# Refining an antibody against a PPOX class oxidoreductase

The starting design was an antibody Fv directed at a PPOX class F420-dependent oxidoreductase from Micrococcales. Every structure and binding effect described here came from computation, not measurement. Residues are numbered sequentially along each chain.

Target: MRHELAEKADHEYVSLTTYRRTGEPVATPVWMVRDGDRLLVTTGGASGKVKRLRHTPRVSLAGCDARGRVAPDEVPATAHAVVDASPETRERLDAALKAKYGMKYRLLRLGRRKDAASVALVITDPEH

Starting design: VH: QVQLVQSGAEVKKPGASVKVSCKASGYDILAAYMHWVRQAPGQGLEWMGYIDPYSGTAEYNQKFKDRVTMTRDTSTSTVYMELSSLRSEDTAVYYCARNDVTESGLLYWGQGTLVTVSS VL: DVVMTQSPLSLPVTLGQPASISCRSSQSLLDDDGDTLLHWFQQRPGQSPRRLIYKVSNRSSGVPDRFSGSGSGTDFTLKISRVEAEDVGVYYCSQSVQLPLTFGGGTKVEIK

Here is the predicted structure of the unmutated complex.
């Protein structure tokens, strides 16, 4: 994993951009963790992010604040994202999120709706 | 400071082809789609299509689908639009334009390339 | 295709006076994420288009606060509170909710 991508996991929040079929960017602030040679994000299985990734696996990452505001000197990183619903990746992601975000993550889990299953986004360097 | 610099004006005869280039600087070309919009003299703006420089996949306005090809060269940060079987009605200024990475709407525009089609 | 209809087509204004431009879409511009994908562009004579407003009311960086956008659903308005000489040009609304991307026919603002 190249340095420009790996460093995004050093931010508390990352603006994750996915793209509509129209080319319109949709940016949302997410929590992000490093898992070896990949990055992981938790999201709802029925989220707009998952829907848009069916159109294109292309994403862009930029460090941001809690409201998604990106500093003028932040350089976005282009990456490849795959939806992973496997129990193995979910377990690794849960453990990494607890380690990085602590009580904030535990509170997030308490607020989850039972009808909205979560999935992992597995983020790696671009495939071309 | 994102900058889009297009190739110079062209004069073509009917039936010929034209290939307009758009070189991006100050920005990762893979980070946003590149759109092409044209404007005939005294007329409004008309979307021709886009290319996703990441995949090389393009989407074209149905009006141009059989005559337009969009390509990219990531090593030179350049996208191209080629329009074939030119007609006098294709006389226009051709713009490349792109979103910012996170903001809707076409924020960055090239300077435009005048293509004149005349006998 | 989403049809974008602007009025008026020509708008002569006196310097320092307000101007108002209307844009209507043939269908709602609200997307699945709750964003309304309506944008405004300014094209000064001899220049490339410039994004003024995105998502109805968000001013682009460097755009003076005399420009404001409003509206919802299918009806949208661009207002210039006090027209200046540099505001001469053609203004376009645009939608990006579906392909093909479409623009309004334009409104030419000129000083009378």
């Amino acid at each position: 994993m190249r340095h420009e991508l790996a460093e995004k996991a050093d931010h508390e929040y990352v603006s994750l951009t996915t793209y509509r079929r129209t080319g319109e960017p949709v940016a949302t602030p997410v929590w992000m963790v490093r898992d070896g040679d990949r990055l992981l994000v938790t999201t709802g299985g029925a989220s707009g992010k998952v829907k848009r990734l069916r159109h294109t696996p292309r994403v862009s990452l930029a460090g941001c604040d809690a409201r998604g505001r990106v500093a003028p000197d932040e350089v976005p990183a282009t990456a490849h994202a795959v939806v992973d619903a496997s129990p193995e990746t979910r377990e690794r992601l849960d453990a990494a999120l607890k380690a990085k975000y602590g009580m904030k993550y535990r509170l997030l889990r308490l607020g989850r709706r039972k009808d909205a299953a979560s999935v992992a986004l597995v983020i790696t360097d671009p495939e071309h | 400071q994102v900058q889009l610099v297009q190739s110079g004006a062209e004069v073509k005869k009917p039936g010929a082809s034209v290939k307009v280039s758009c070189k991006a600087s100050g920005y990762d070309i893979l980070a946003a789609y590149m759109h092409w919009v044209r404007q005939a003299p005294g007329q409004g703006l008309e979307w021709m299509g886009y290319i996703d420089p990441y995949s090389g996949t393009a989407e074209y306005n149905q009006k141009f689908k059989d005559r337009v090809t969009m390509t990219r060269d990531t090593s030179t940060s350049t996208v191209y639009m080629e329009l074939s079987s030119l007609r006098s009605e294709d006389t226009a200024v051709y713009y490349c334009a792109r979103n910012d990475v996170t903001e809707s709407g076409l924020l960055y525009w090239g300077q435009g390339t005048l293509v004149t089609v005349s006998s | 295709d989403v049809v974008m209809t602007q009025s008026p087509l020509s708008l002569p204004v006196t310097l320092g006076q307000p101007a108002s431009i209307s844009c209507r879409s043939s269908q709602s511009l609200l997307d699945d994420d709750g964003d309304t994908l309506l944008h405004w562009f300014q094209q000064r004579p001899g220049q490339s288009p410039r994004r003024l407003i995105y998502k109805v009311s968000n001013r682009s960086s460097g755009v003076p606060d005399r420009f404001s956008g409003s509206g919802s659903g299918t009806d949208f308005t661009l207002k210039i509170s006090r027209v200046e000489a540099e505001d001469v040009g053609v203004y376009y609304c645009s939608q990006s909710v579906q392909l093909p991307l479409t623009f309004g026919g334009g409104t030419k603002v000129e000083i009378k």

The antibody sat around a target turn, Arg21 and Thr22, and its flanking strands. Heavy Tyr50 and Glu59 and light Ser96 and Leu99 met the turn itself. On one side, aspartates in light CDR1 paired with target Arg20, Lys51 and Arg52. On the other, heavy Tyr33, Asp52 and Tyr54 gathered around target Arg58. Each step made one or more replacements in the running best, the most favorable design up to that point.

## 1. Heavy 50, 52 and 104, light 96

Heavy tyrosine 50 to glycine, aspartate 52 to leucine and serine 104 to arginine, with light serine 96 to glycine, gave much weaker computed binding. No reliable pose emerged. The original residues had hydrogen-bonded to target Arg21, Thr22 and Glu24 and formed a salt bridge with Arg58. Removing so much polar anchoring was probably too costly, though no single replacement could be blamed.

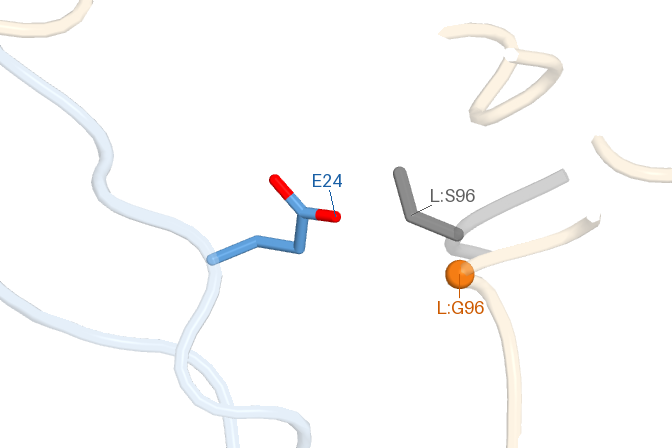
Light serine 96 to glycine beside target Glu24, with the old side chain gray, the new one orange and target residues blue. Dashes in these pictures mark polar contacts in a single prediction; only those that persist from model to model count as bonds in the text.

## 2. Heavy 50, 54 and 104, light 99

Heavy tyrosine 50 to glutamine, tyrosine 54 to tryptophan and serine 104 to proline, with light leucine 99 to arginine, were flagged for a large possible affinity loss. The complex could not be modelled with confidence. The old side chains had met the target's turn, Glu24 and the patch around His80, so the damage could have arisen in several places.

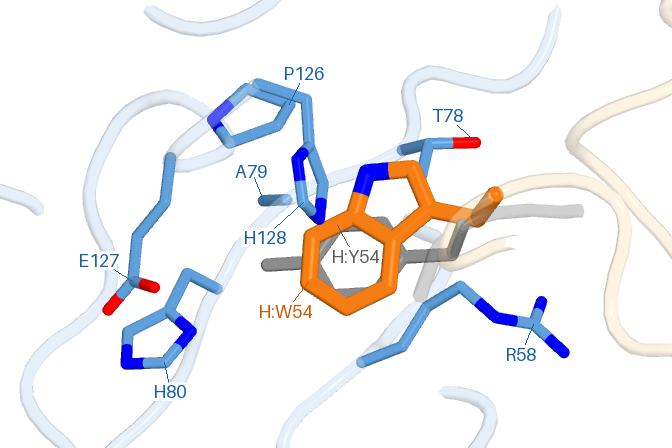
Heavy tyrosine 54 to tryptophan, with target Arg58, Thr78, His80 and Pro126 to His128.

## 3. Heavy 54

With heavy tyrosine 54 to asparagine, the binder was predicted to underperform the running best. The tyrosine had rested against target Arg58, Thr78 and Pro126 and hydrogen-bonded to His80. Asparagine held no lasting contact, and nearby heavy Asp28 and Leu30 lost hydrogen bonds too. Giving up the ring with nothing in return apparently loosened this edge.

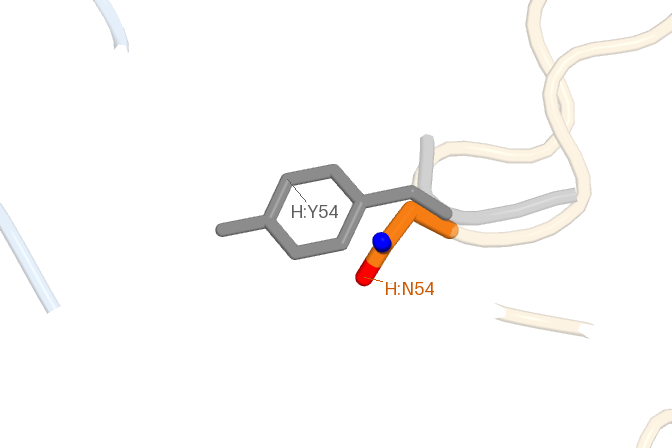
Heavy tyrosine 54 to asparagine, with the old binder laid onto the new pose and no target residue near enough to draw.

## 4. Heavy 50

Computed binding weakened for heavy tyrosine 50 to phenylalanine. This CDR2 ring still touched target Thr22, but lost both its packing against Arg21 and its hydrogen bond to that residue's backbone. Since the two side chains differ only by a hydroxyl, that group likely helped fasten the ring to the turn.

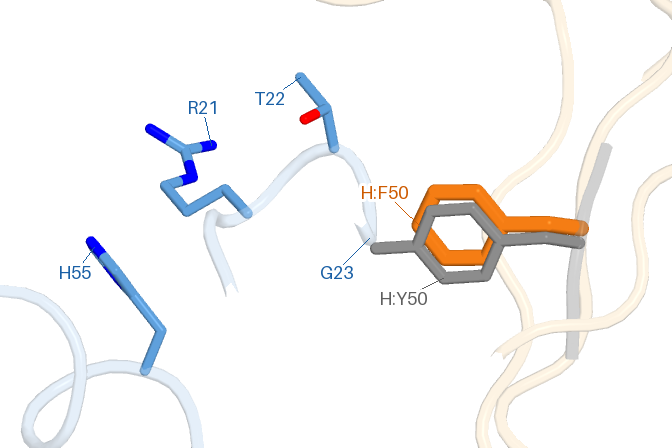
Heavy tyrosine 50 to phenylalanine near target Arg21, Thr22, Gly23 and His55.

## 5. Light 101

Light leucine 101 to phenylalanine registered as probably neutral for predicted affinity. In light CDR3, leucine had only grazed target Thr22, whereas phenylalanine packed against it. Heavy Tyr33, Tyr50 and Asp28 each gave up some contact, perhaps cancelling the gain. The starting design remained the running best.

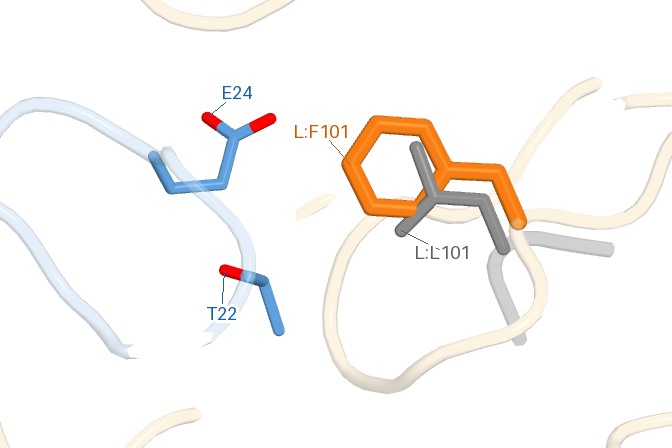
Light leucine 101 to phenylalanine beside target Thr22 and Glu24.

## 6. Heavy 55, light 101

With heavy serine 55 to leucine and light leucine 101 to arginine, the binder outperformed the running best in the predictions. Light Arg101 went beyond leucine's glancing touch, forming a salt bridge with target Glu24 and a hydrogen bond to the Thr22 backbone. Heavy Leu55 lay against target Thr56 and Pro57, where serine had made no stable contact.

Both made chemical sense: a positive charge met an acid, and a nonpolar side chain covered a proline. Their shares could not be separated, and both were carried forward.

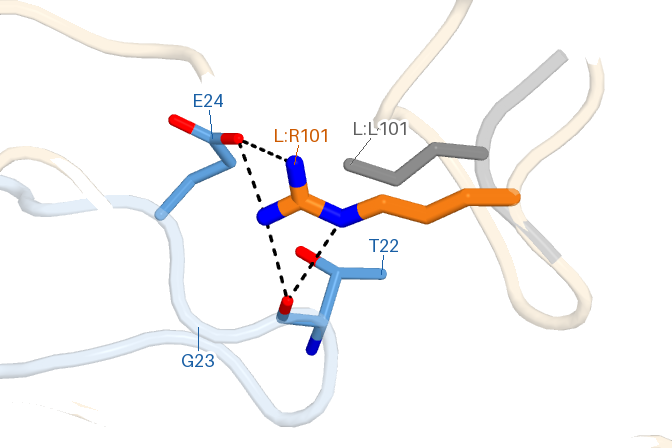
Light leucine 101 to arginine with target Thr22, Gly23 and Glu24.

## 7. Light 99

Light leucine 99 to aspartate was computed to bind far more weakly. Leucine had covered target Arg21 and Thr22, while aspartate scarcely reached Thr22 and formed no salt bridge with the arginine. An arginine's stem offers nonpolar surface, and this position seemed to need side-chain bulk there more than an opposite charge.

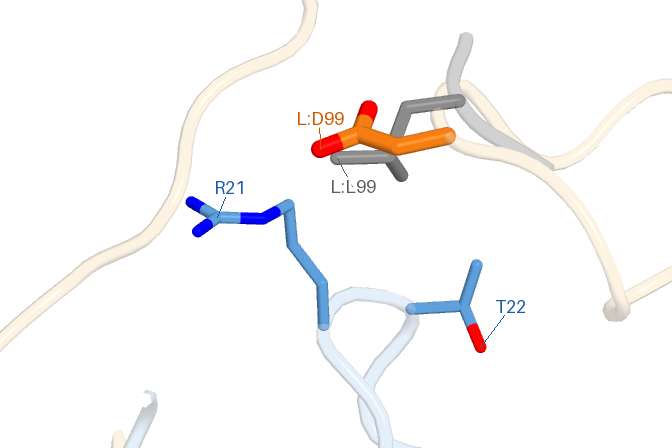
Light leucine 99 to aspartate beside target Arg21 and Thr22.

## 8. Heavy 33, 54 and 100, light 99

Heavy tyrosine 33 to proline, tyrosine 54 to valine and aspartate 100 to valine, with light leucine 99 to glycine, raised a flag for reduced predicted affinity. Heavy Pro33 touched target Tyr19 but dropped the tyrosine's contacts with Gly23, His55 and Arg58. Heavy Val54 and light Gly99 hardly met the target, and heavy position 100 stayed marginal. Shrinking these well-placed side chains plausibly outweighed new contacts from heavy Val101.

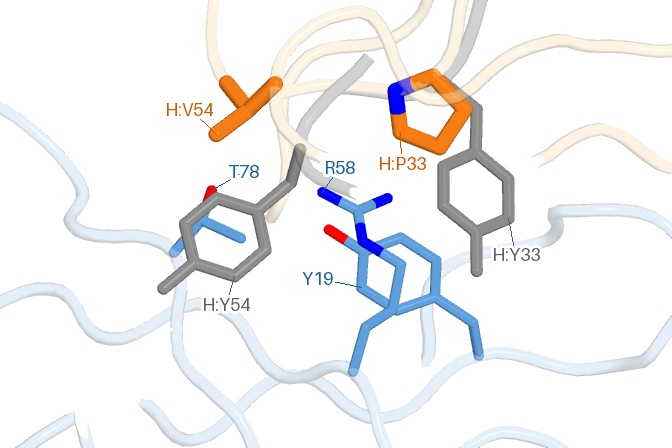
Heavy tyrosine 54 to valine and tyrosine 33 to proline near target Tyr19, Arg58 and Thr78, with the old binder laid onto the new pose.

## 9. Heavy 102

Assessed with heavy threonine 102 to asparagine, the binder had better predicted affinity than the running best, and the replacement was kept. In heavy CDR3, threonine had only brushed target Pro25, and asparagine made no persistent contact. Elsewhere heavy Tyr33 and Tyr50 gained packing while some hydrogen bonds disappeared. The contacts did not clearly explain the improvement.

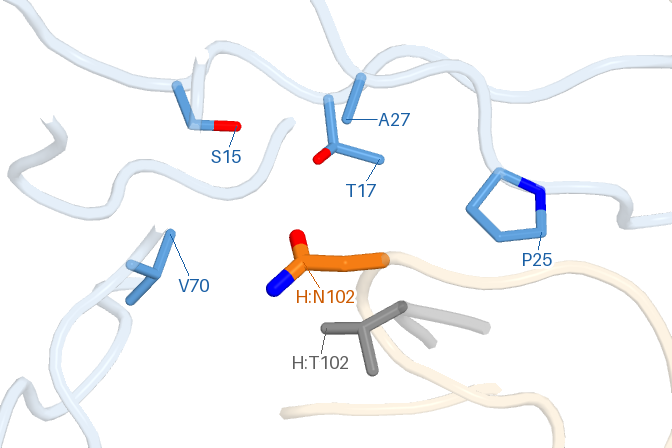
Heavy threonine 102 to asparagine, with target Ser15, Thr17, Pro25, Ala27 and Val70.

## 10. Heavy 30, 54 and 107, light 98

Tighter binding was computed for heavy leucine 30 to isoleucine, tyrosine 54 to aspartate and leucine 107 to alanine, with light glutamine 98 to glutamate. Heavy Ile30 kept leucine's backbone hydrogen bond to target Arg58 and added packing against Thr78, Pro126 and His128. Heavy Asp54 exchanged the ring's contacts around Arg58 and Thr78 for hydrogen bonds to His80 and the backbone of Glu127 and His128.

A short carboxylate accepts hydrogen bonds well, which may have suited the target's C-terminal tail. Heavy position 107 stayed out of contact, and light 98 still only skimmed Thr22. All four replacements entered the running best, with none credited alone.

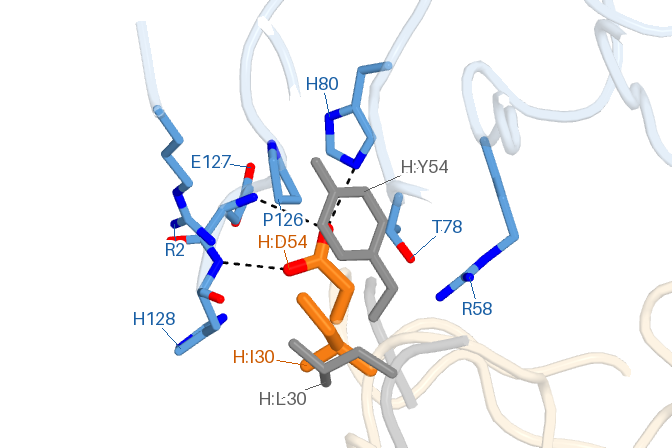
Heavy tyrosine 54 to aspartate and leucine 30 to isoleucine among target Arg58, Thr78, His80 and Pro126 to His128.

## 11. Heavy 52, light 99

Heavy aspartate 52 to serine with light leucine 99 to alanine was flagged for a steep drop in predicted affinity. Heavy Ser52 could not sustain the salt bridge to target Arg58, and light Ala99 left Arg21 and Thr22 mostly uncovered. Heavy Ile30 also lost its packing. Either replacement could have been responsible.

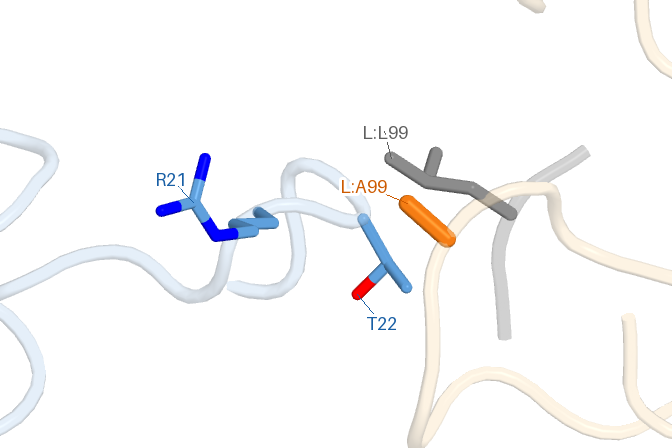
Light leucine 99 to alanine beside target Arg21 and Thr22.

## 12. Heavy 33 and 35

With heavy tyrosine 33 to aspartate and histidine 35 to asparagine, the binder was predicted to fall far short of the running best. The CDR1 tyrosine had spanned target Tyr19, Gly23 and Arg58, while the histidine had just grazed Thr22. Heavy Asp33 formed a salt bridge with Arg58, but Asn35 held no contact, the pose shifted and Ile30 lost contacts. The new charge pair apparently could not make up for the disturbed fit.

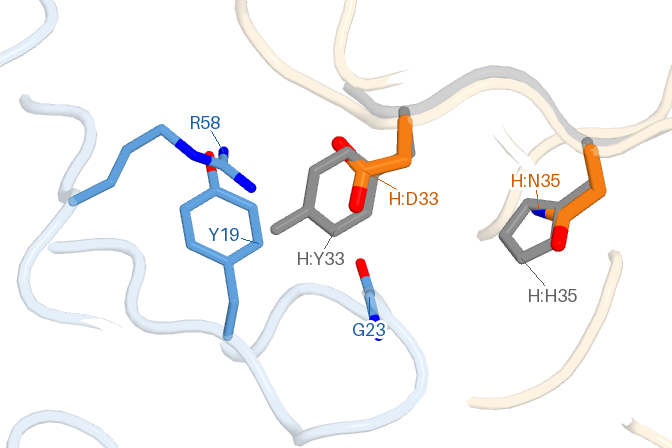
Heavy tyrosine 33 to aspartate and histidine 35 to asparagine near target Tyr19, Gly23 and Arg58, with the old binder laid onto the new pose.

## 13. Heavy 33

Computed binding was weaker for heavy tyrosine 33 to arginine. Arginine kept the contact with target Gly23 and hydrogen-bonded to Thr56 and the Arg20 backbone. However, it gave up packing against Tyr19 and Arg58 and placed a positive charge near the latter. Along with the proline and aspartate variants, this suggested that a broad, neutral ring fitted best.

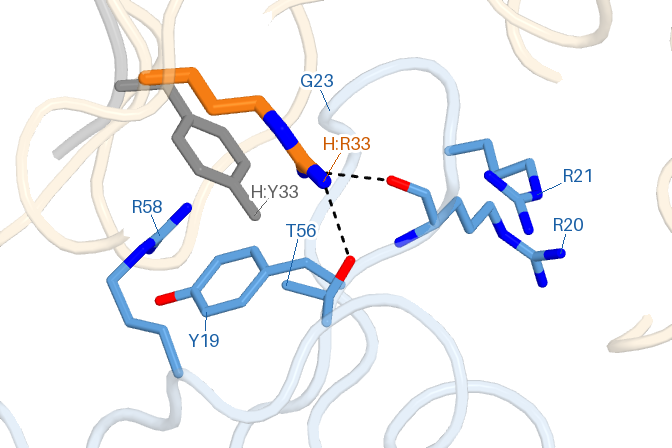
Heavy tyrosine 33 to arginine among target Tyr19, Arg20, Arg21, Gly23, Thr56 and Arg58.

## 14. Heavy 99

Heavy asparagine 99 to tyrosine signalled a large possible loss of predicted affinity. The CDR3 asparagine had hydrogen-bonded to the backbone of target Gly23, and with tyrosine no dependable pose was found. The ring was perhaps too large for a spot so close to the target's main chain.

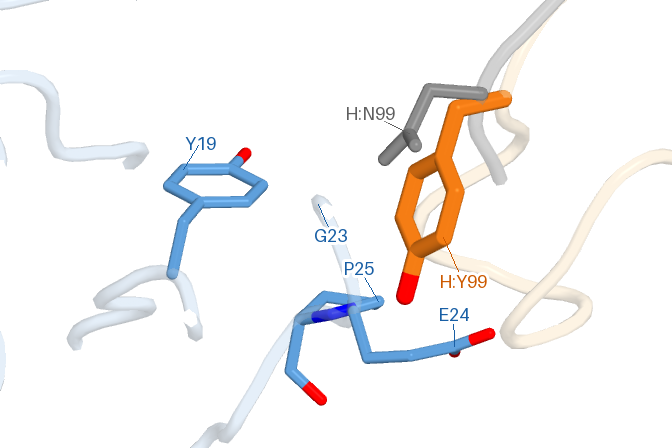
Heavy asparagine 99 to tyrosine, laid onto the earlier design's pose, near target Tyr19, Gly23, Glu24 and Pro25.

## 15. Heavy 54

On assessment, heavy aspartate 54 to alanine left the binder far behind the running best in predicted affinity. The hydrogen bonds to target His80, Glu127 and His128 vanished, leaving only faint contacts, and heavy Ile30 slipped off the tail. This supported a real role for the carboxylate in the model. Asparagine had not engaged the tail in step 3, although it had different neighbors then.

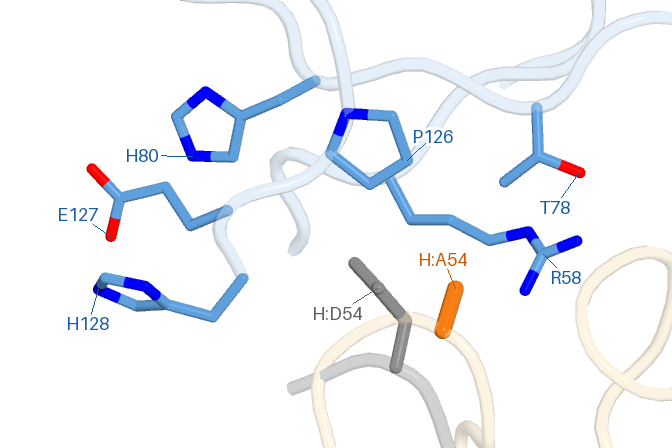
Heavy aspartate 54 to alanine with target Arg58, Thr78, His80 and Pro126 to His128.

## 16. Heavy 30

The computation gave weaker binding for heavy isoleucine 30 to threonine. The backbone hydrogen bond to target Arg58 survived, but packing against Thr78, Pro126 and His128 did not. Threonine is similarly branched but smaller and more polar, so isoleucine's nonpolar reach was probably what mattered.

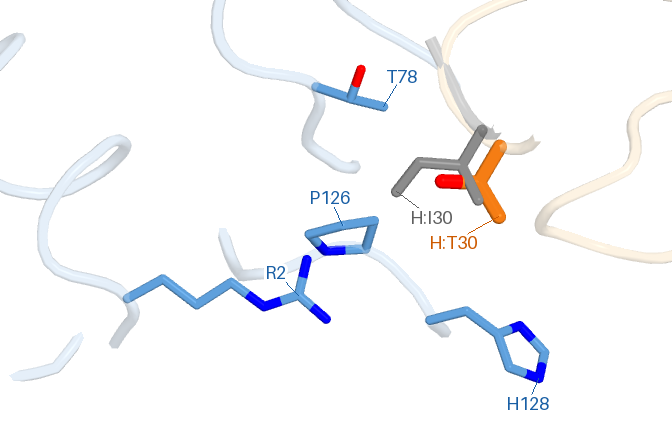
Heavy isoleucine 30 to threonine near target Arg2, Thr78, Pro126 and His128.

## 17. Heavy 31, light 35

Heavy alanine 31 to serine with light aspartate 35 to serine drew a flag for sharply lower predicted affinity. Heavy Ser31 kept the backbone hydrogen bond to target Arg58, and light Ser35 brushed Arg20, where aspartate had made no regular contact. These local changes hardly explained the drop, though heavy Ile30 and Asp54 lost part of their hold on the tail.

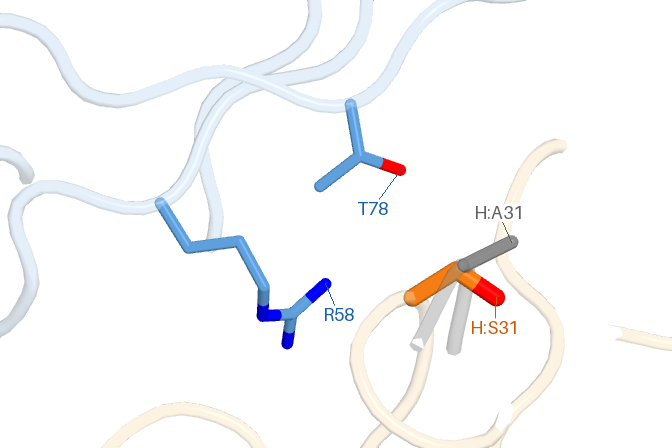
Heavy alanine 31 to serine beside target Arg58 and Thr78.

## What this target wants from a binder

The best design came from step 10, with a confidently modelled interface and far better predicted binding than the start. It carried heavy Ile30, Asp54, Leu55, Asn102 and Ala107, and light Glu98 and Arg101.

Best design: VH: QVQLVQSGAEVKKPGASVKVSCKASGYDIIAAYMHWVRQAPGQGLEWMGYIDPDLGTAEYNQKFKDRVTMTRDTSTSTVYMELSSLRSEDTAVYYCARNDVNESGLAYWGQGTLVTVSS VL: DVVMTQSPLSLPVTLGQPASISCRSSQSLLDDDGDTLLHWFQQRPGQSPRRLIYKVSNRSSGVPDRFSGSGSGTDFTLKISRVEAEDVGVYYCSQSVELPRTFGGGTKVEIK

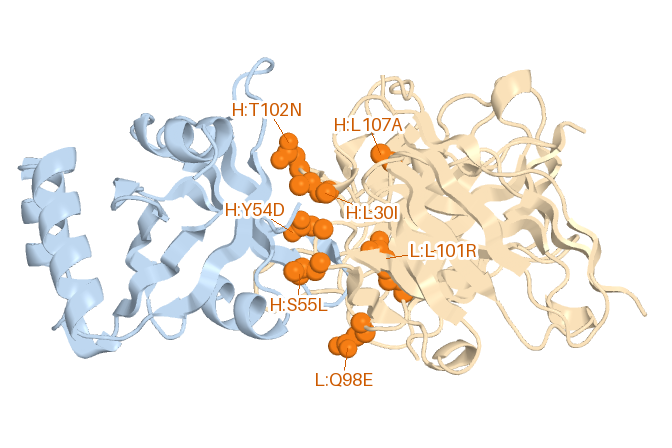
The whole final complex, with the target pale blue, the binder pale orange and side chains that differ from the start as orange spheres.

At the target's turn, the predictions favored heavy Tyr50 with its hydroxyl, a nonpolar light Leu99 over Arg21 and Thr22, and a compact, polar heavy Asn99 at Gly23. Around Arg58 they favored the neutral ring of heavy Tyr33. The His80 patch and tail were best served by a hydrogen-bond acceptor at heavy 54 and a branched, nonpolar side chain at heavy 30.

Light Arg101 at target Glu24 and heavy Leu55 at Pro57 were favored as a pair, and heavy Asp52 kept its salt bridge to Arg58. Heavy Glu59 and light Asp31, Asp32 and Asp33 met the target's other basic residues, but were never varied.

The predictions argued against shrinking well-packed side chains without gaining other contacts, adding bulk at heavy 99, or putting a charge at heavy 33 or light 99. Opposite charges appeared useful only where the surrounding fit survived.